A phenylalanine sits in a surface loop of YjhB, a bacterial ADP-ribose pyrophosphatase of the NUDIX family, with an aspartate and two tyrosines close by. This patch is the target of an 85-residue minibinder. All structures and binding effects described here are computed, and none has been measured.

The target sequence is: MTEDISIQNSNNWFRYRTGAFVEHEGKYLFIDSAFGDYYYMIGGAVHIGETSGECIEREVLEESGIKAKVENLCVVCENFFDGKGGAIEGKDCHVLEFYYRMKVEDINSIRKENDEGEKLVWLSMEEITKSNIKPSFIPERIEEILSATHPLHIIEDRDRSKKAPL

The starting binder is: ESEEPDPNETPEERRQRWIRKSRRLIAETEAEIEEASKKDPNSEEVRELKKRLRRLKNLLKFLLSGKLNFYRPPYAWDAVEDLLQ

This is the structural model for those sequences.
Amino acid sequence: MTEDISIQNSNNWFRYRTGAFVEHEGKYLFIDSAFGDYYYMIGGAVHIGETSGECIEREVLEESGIKAKVENLCVVCENFFDGKGGAIEGKDCHVLEFYYRMKVEDINSIRKENDEGEKLVWLSMEEITKSNIKPSFIPERIEEILSATHPLHIIEDRDRSKKAPL
Amino acid sequence: ESEEPDPNETPEERRQRWIRKSRRLIAETEAEIEEASKKDPNSEEVRELKKRLRRLKNLLKFLLSGKLNFYRPPYAWDAVEDLLQ
């Protein structure tokens, strides 16, 4: 049984998610979004009973066909935003996000697109800093993220300034 | 049928609004490509219009699939509204 690690009530929604900096030959893997003019990285919700490292290895394989292994945790992000769309509409959202640097083990079965028909693209460091990549801390801090000896702790807080603590 | 956001719209009403607007913008962008191509089919204007058309068609395909992924980060929804401006 696979269940996302999530908590919710009428006003609130929490989820635990991962993201990947997959490197190959000096370039990094992103997805060209179908939702708009931006790139994002492969990630997904952590399931009950798996580590976030296991999650991101599974997500990268499923989404891209690449067999990759975690090297190190690069970012721990606490992400707060107002929910839009579907089940999270109107909720105060709180996401715990773990980002991993990953090494490619086998790229021979790489896909051109994910299951949603969004194209996989490889961006150099120069291209990353000049591209509309979300979340925005990626292009802004990519060199720091990939060179740090300890994970960066980042807080993203788009909307919460209007809210009091419960 | 309005193409403008309604603060009281349901998620399904918003999806349908986005579908309607996407269809109109696709038709408009196709017409713009045809007109700009008469001047110079290899111009930067034509290239940017074709990129816009591709993104609009991708969005429409996603909206019609019924597979709304709420795990796209919050900026994904802002990006839809920006694309449909």

The binder's second and third helices meet at that phenylalanine, the target's Phe35. The third also reaches the target's Tyr38, Lys84 and Arg158, while the first touches its Glu89. Each variant is built on the current lead, the best design so far, and compared with it.

We begin with P11R, in the first helix, where the binder's proline rests against the target's Glu89. The variant is predicted to bind more weakly, and it has no reliable bound structure. Arginine beside glutamate looks attractive, but the binder's Arg14 already pairs with Glu89, and the rigid proline may help shape the start of the helix.

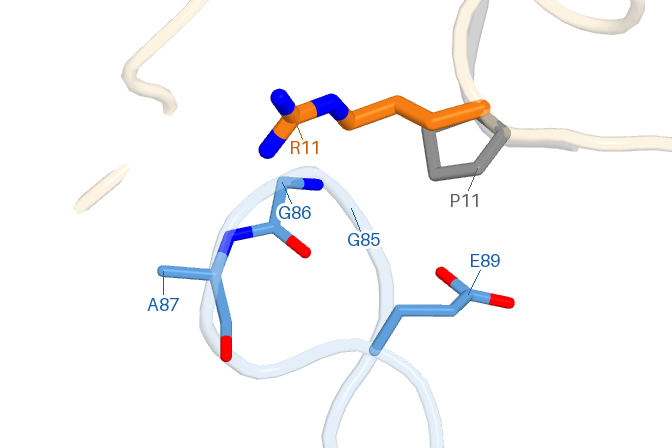
P11R overlaid on the lead's pose near the target's Gly86 and Glu89, with the old side chain gray, the new one orange and target residues blue. Dashes in these pictures mark polar contacts in a single prediction; some don't hold up in repeat predictions, and the text doesn't count them.

A76E replaces a third-helix alanine that lies against the target's Phe35. The calculation favors it, and it becomes the current lead. The glutamate only grazes the target's Phe35 and Tyr38, but the binder's Arg55 now meets Phe35 and its Pro73 meets the target's Trp13 and Phe81. Some other contacts drop away, so the benefit may come from a shift in how the binder sits.

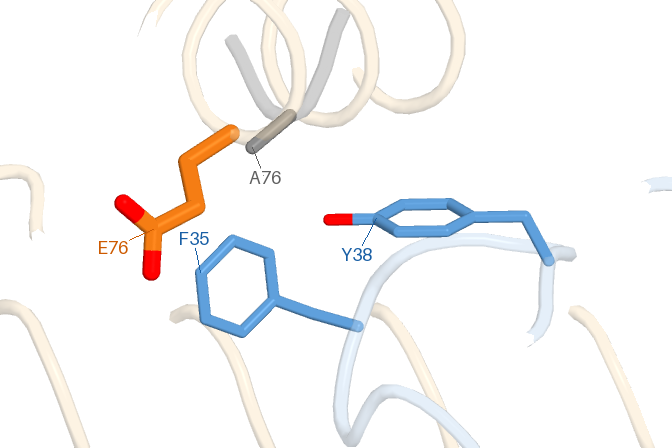
A76E with the target's Phe35 and Tyr38.

Next door, Y75L changes a tyrosine nestled against the target's Tyr38, Lys134 and Pro135. Predicted binding is far worse. No convincing complex forms, perhaps because leucine lacks the flat face that lets a ring lie against proline and the carbon chain of lysine.

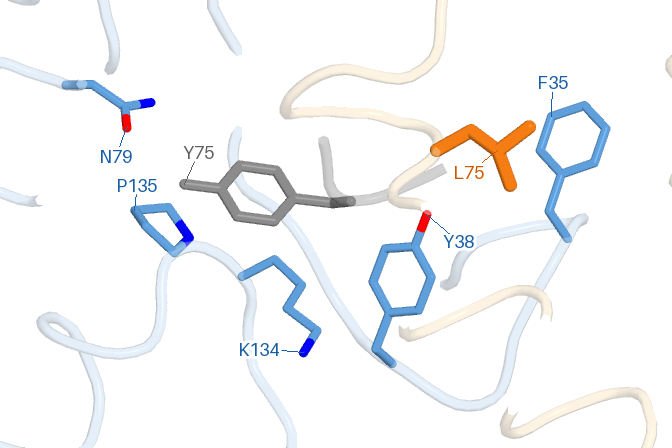
Y75L among the target's Tyr38, Lys134 and Pro135.

E81L alters a third-helix glutamate that has no consistent contact with the target. It is strongly disfavored by the calculation, and the binder's placement becomes uncertain. The contacts do not explain this, though the acid may help by offsetting the charge of the target's nearby Lys84.

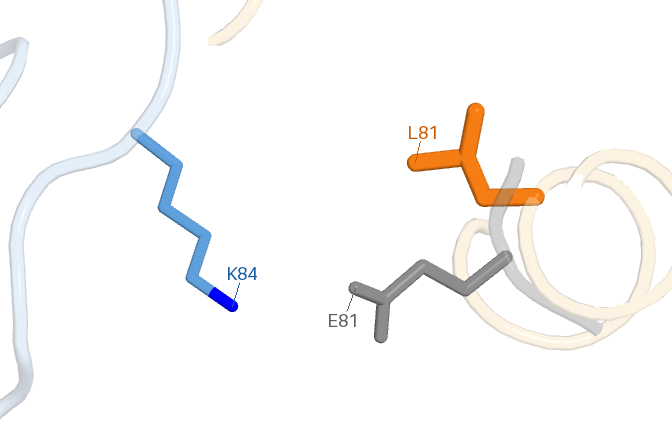
E81L overlaid on the lead's pose, beside the target's Lys84.

Y75W puts tryptophan in place of the tyrosine that touches the target's Tyr38, Lys134 and Pro135. This variant is predicted to bind more tightly and takes over as the current lead. Tryptophan keeps all three partners, plausibly covering them with its broader ring. The binder's Tyr71 also picks up the target's Trp13, while its Arg72 lets go of the target's Tyr40 and Glu118.

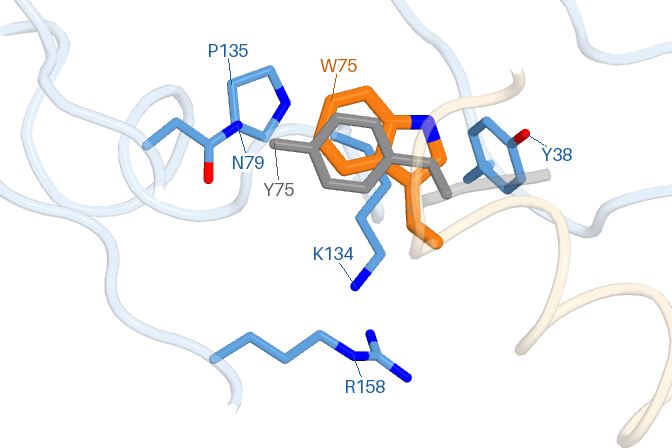
Y75W with the target's Tyr38, Lys134 and Pro135.

Y71Q+A79Q changes two positions together. The binder's Tyr71, in the loop before the third helix, lies against the target's Trp13, Arg17, Phe81 and Ile88, and its Ala79 touches the target's Tyr38. The pair is predicted to bind much more weakly, with no dependable bound arrangement. Losing a well-surrounded ring could be responsible, as could crowding at the alanine site, and the two cannot be separated.

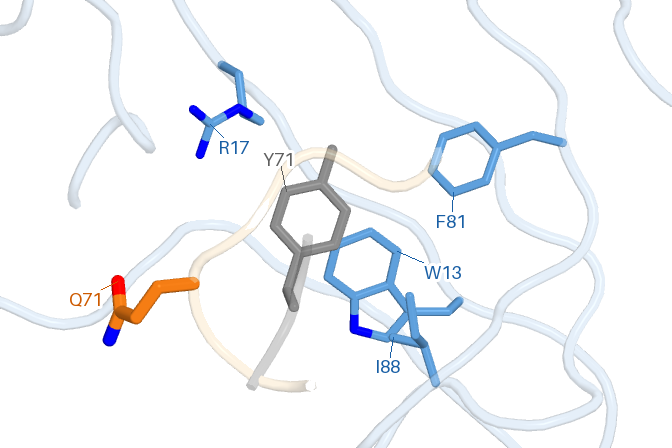
Y71Q overlaid on the lead's pose, with the target's Trp13, Arg17, Phe81 and Ile88.

In the same binder loop, L68Y replaces a leucine that just brushes the target's Phe35 and Gly85. Predicted binding improves, so the tyrosine joins Glu76 and Trp75 in the current lead. It makes only glancing contact with the target's Gly85 and Gly86, while the binder's Glu76 settles against Phe35. The effect may be indirect, through the shape of the loop.

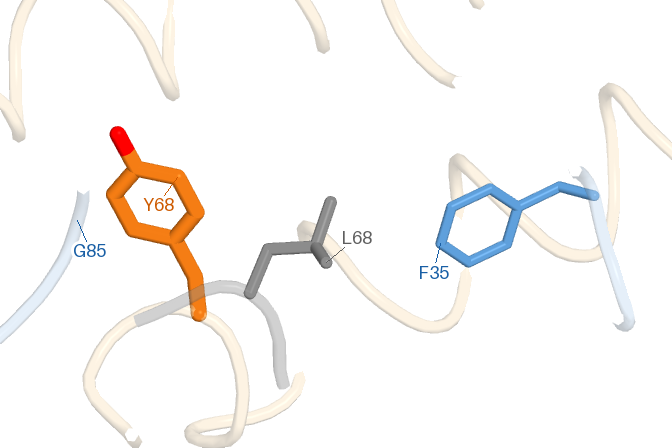
L68Y near the target's Phe35 and Gly85.

L59F enlarges a second-helix leucine that presses on the target's Phe35. The calculation disfavors it. The new ring still touches Phe35, but the binder's Val80 no longer does, suggesting that extra bulk displaces a neighbor.

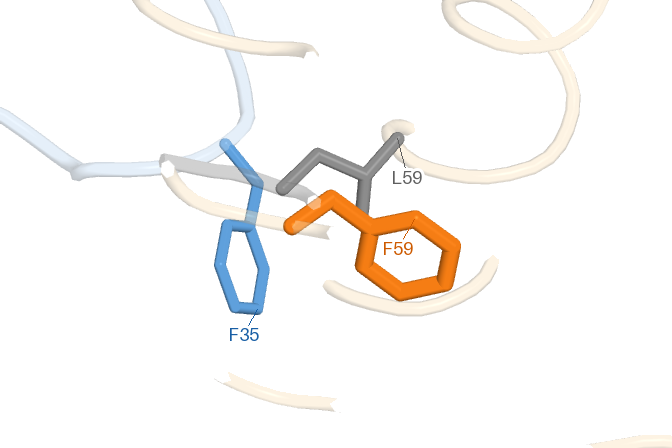
L59F beside the target's Phe35.

With P11L, leucine takes the place of the proline next to the target's Glu89. The result is weaker predicted binding, even though leucine keeps that contact and adds the target's Gly86. Since arginine also fared poorly, proline's backbone constraint may matter more than side-chain reach.

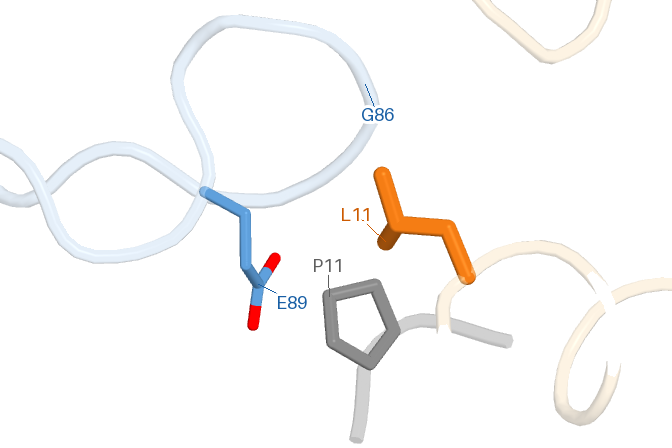
P11L with the target's Gly86 and Glu89.

P74Q changes the proline at the start of the third helix, which touches the target's Phe81 and Arg158. This variant is predicted to bind worse. Glutamine holds on to Phe81 but loses Arg158, and it probably defines the helix start less firmly than proline does.

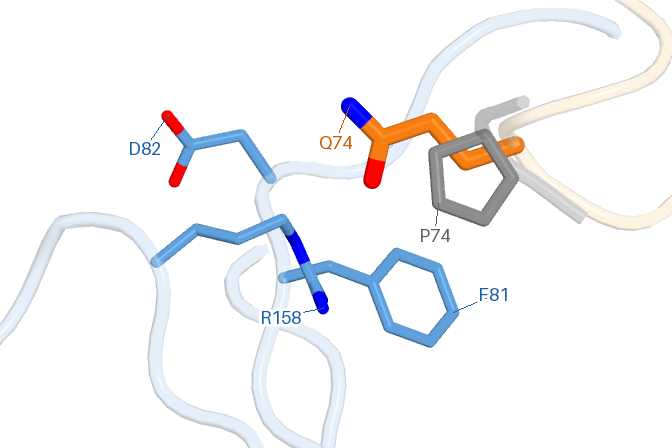
P74Q with the target's Phe81 and Arg158.

R72I replaces a loop arginine that by now only skims the target's Ile88. It is disfavored by the calculation. Isoleucine makes faint contact with the target's Lys84 and Ile88, which offers no clear explanation, although a branched, greasy residue may suit this loop poorly.

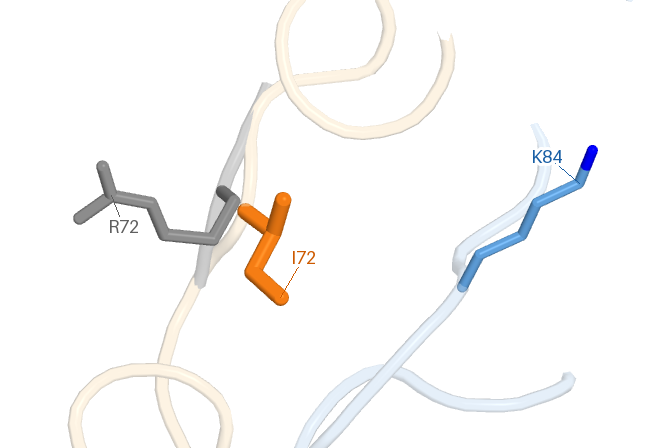
R72I near the target's Lys84.

P11Y+E76D combines a change to the proline on the target's Glu89 with a shortening of the glutamate on its Phe35. Together they are predicted to bind far more weakly. The tyrosine trades Glu89 for the target's Gly85 and Gly86, and the aspartate leaves Phe35 to hydrogen-bond with the target's Tyr38. The new contacts seem not to repay the lost ones, but neither change can be blamed alone.

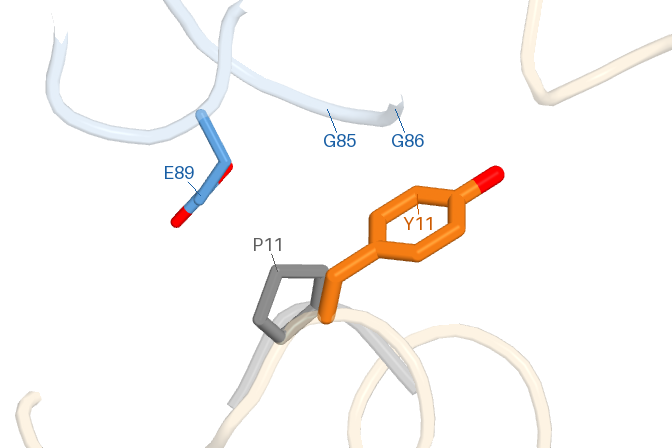
P11Y with the target's Gly85, Gly86 and Glu89.

D78I+L83F alters two third-helix residues: an aspartate that forms a salt bridge with the target's Arg158, and a leucine at the fringe of its Phe35. Predicted binding falls sharply, and no trustworthy complex emerges. Isoleucine cannot pair with arginine, and the added ring might crowd its surroundings, so either change could contribute.

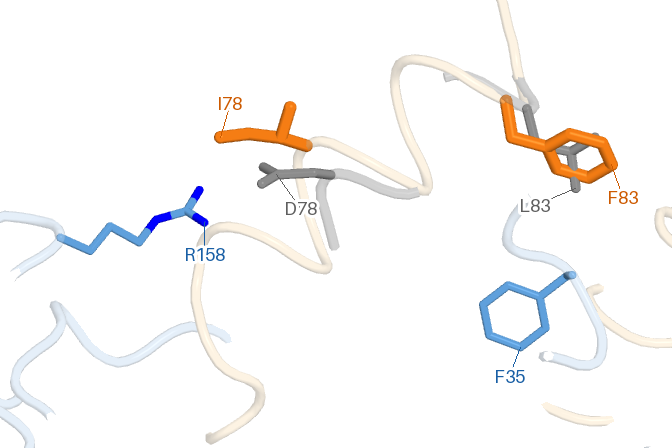
D78I+L83F overlaid on the lead's pose, with the target's Phe35 and Arg158.

L59K swaps the leucine against the target's Phe35 for lysine. The calculation strongly disfavors it and cannot place the binder with confidence. A charge is probably costly in this nonpolar cluster, where it would have to shed water.

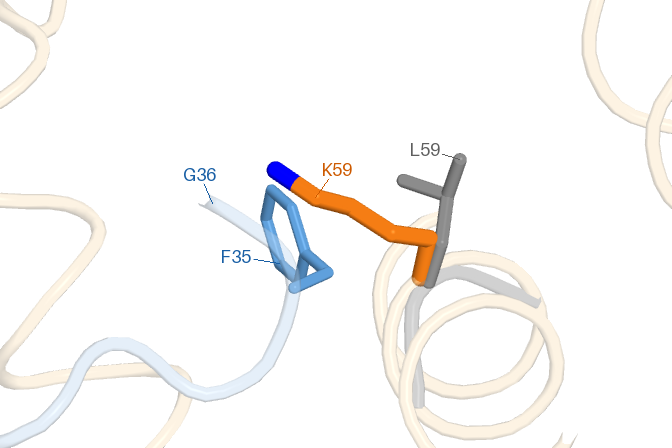
L59K overlaid on the lead's pose, near the target's Phe35 and Gly36.

W75F trims the tryptophan that covers the target's Tyr38, Lys134 and Pro135. The variant is predicted to bind much worse and has no well-defined binding mode. Being aromatic is apparently not enough. Tyrosine and tryptophan both reach farther and carry a hydrogen-bond donor, and either feature might matter.

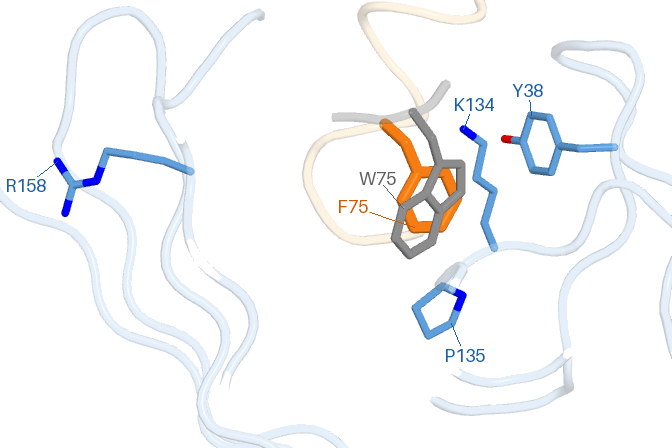
W75F with the target's Tyr38, Lys134 and Pro135.

N58H+W75Y changes a second-helix asparagine that touches the target's Ala34 and hydrogen-bonds to its backbone, and returns the tryptophan on the target's Tyr38, Lys134 and Pro135 to tyrosine. The combination is predicted to bind more tightly and becomes the current lead. Histidine gives up the hydrogen bond but spans the target's Ala34, Phe35 and Glu116, while tyrosine keeps Tyr38 and Lys134. The binder's Lys51 also regains a salt bridge with the target's Asp37. Histidine's wider reach is a tempting explanation, but it is never tested alone.

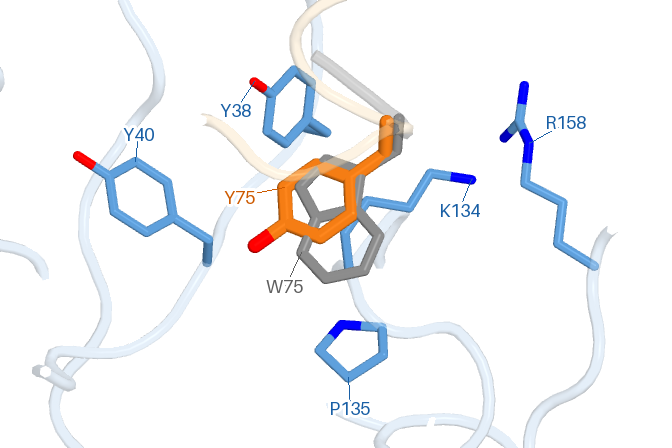
W75Y with the target's Tyr38, Lys134 and Pro135.

On this new background, L59F again replaces the leucine against the target's Phe35. Here it is predicted to bind far worse. The ring retains Phe35, but the binder's His58 loses the target's Glu116 and its Pro11 loses Glu89. As before, the larger side chain seems to disturb the fit around it.

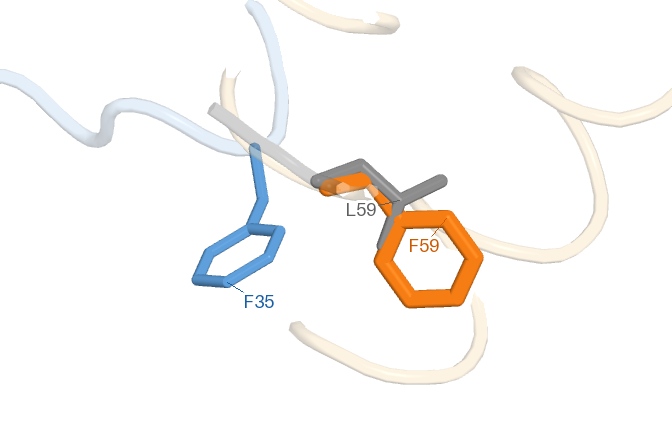
L59F against the target's Phe35.

P73R changes a loop proline that now has no lasting contact with the target. Predicted binding weakens. The arginine lands near the target's Arg17, where like charges probably repel, and the binder's His58 and Glu76 lose their contacts with the target's Glu116 and Phe35, respectively.

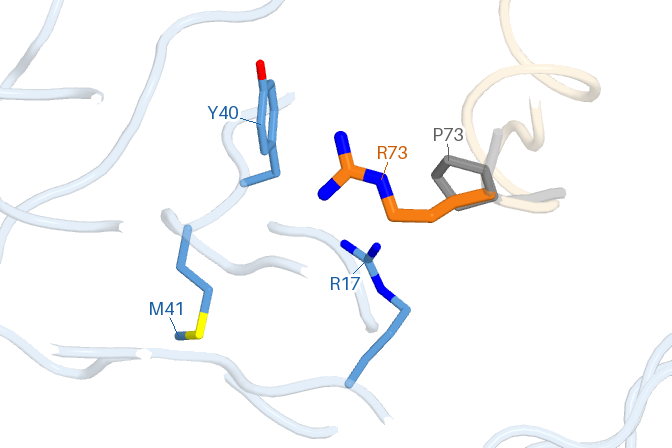
P73R near the target's Arg17 and Tyr40.

The best design overall is the one produced by N58H+W75Y. It differs from the start by N58H+L68Y+A76E, with position 75 back to tyrosine. It is predicted to bind far better than the starting design, and its interface is modelled with confidence.

Its sequence is: ESEEPDPNETPEERRQRWIRKSRRLIAETEAEIEEASKKDPNSEEVRELKKRLRRLKHLLKFLLSGKYNFYRPPYEWDAVEDLLQ

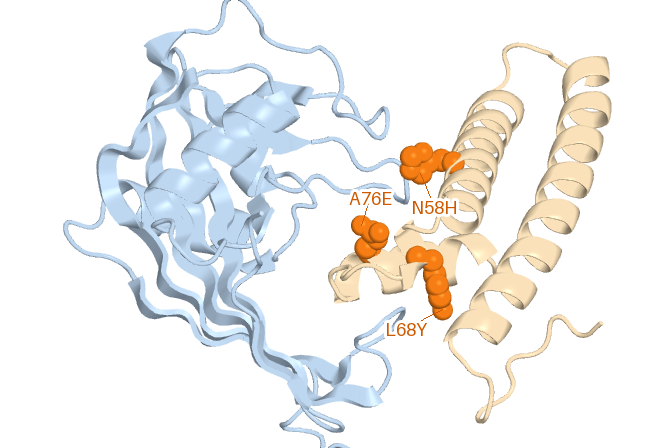
The final complex, with the target pale blue, the binder pale orange and side chains that differ from the start as orange spheres.

The predictions favor a binder that closely surrounds the target's Phe35, here with His58, Leu59, Phe62, Glu76, Ala79 and Val80. Binder position 59 prefers leucine to either a ring or a positive charge. Position 75 does best with tyrosine or tryptophan against the target's Tyr38 and Lys134, and poorly with leucine or phenylalanine. The binder's Tyr71 covers the target's Trp13, Arg17, Phe81 and Ile88, though its importance is tested only in a double change. Tyrosine is also favored at binder position 68, despite little direct contact.

Around this core, the favored design matches charges. Its Arg14 pairs with the target's Glu89, Lys51 and Arg55 with Asp37, Lys67 with Glu116, Asp78 with Arg158, and Glu81 with Lys84. The calculations argue for keeping the binder's prolines at 11, 73 and 74, and against placing a positive charge beside the target's Arg17 or trading the binder's Arg72 and Glu81 for greasy side chains.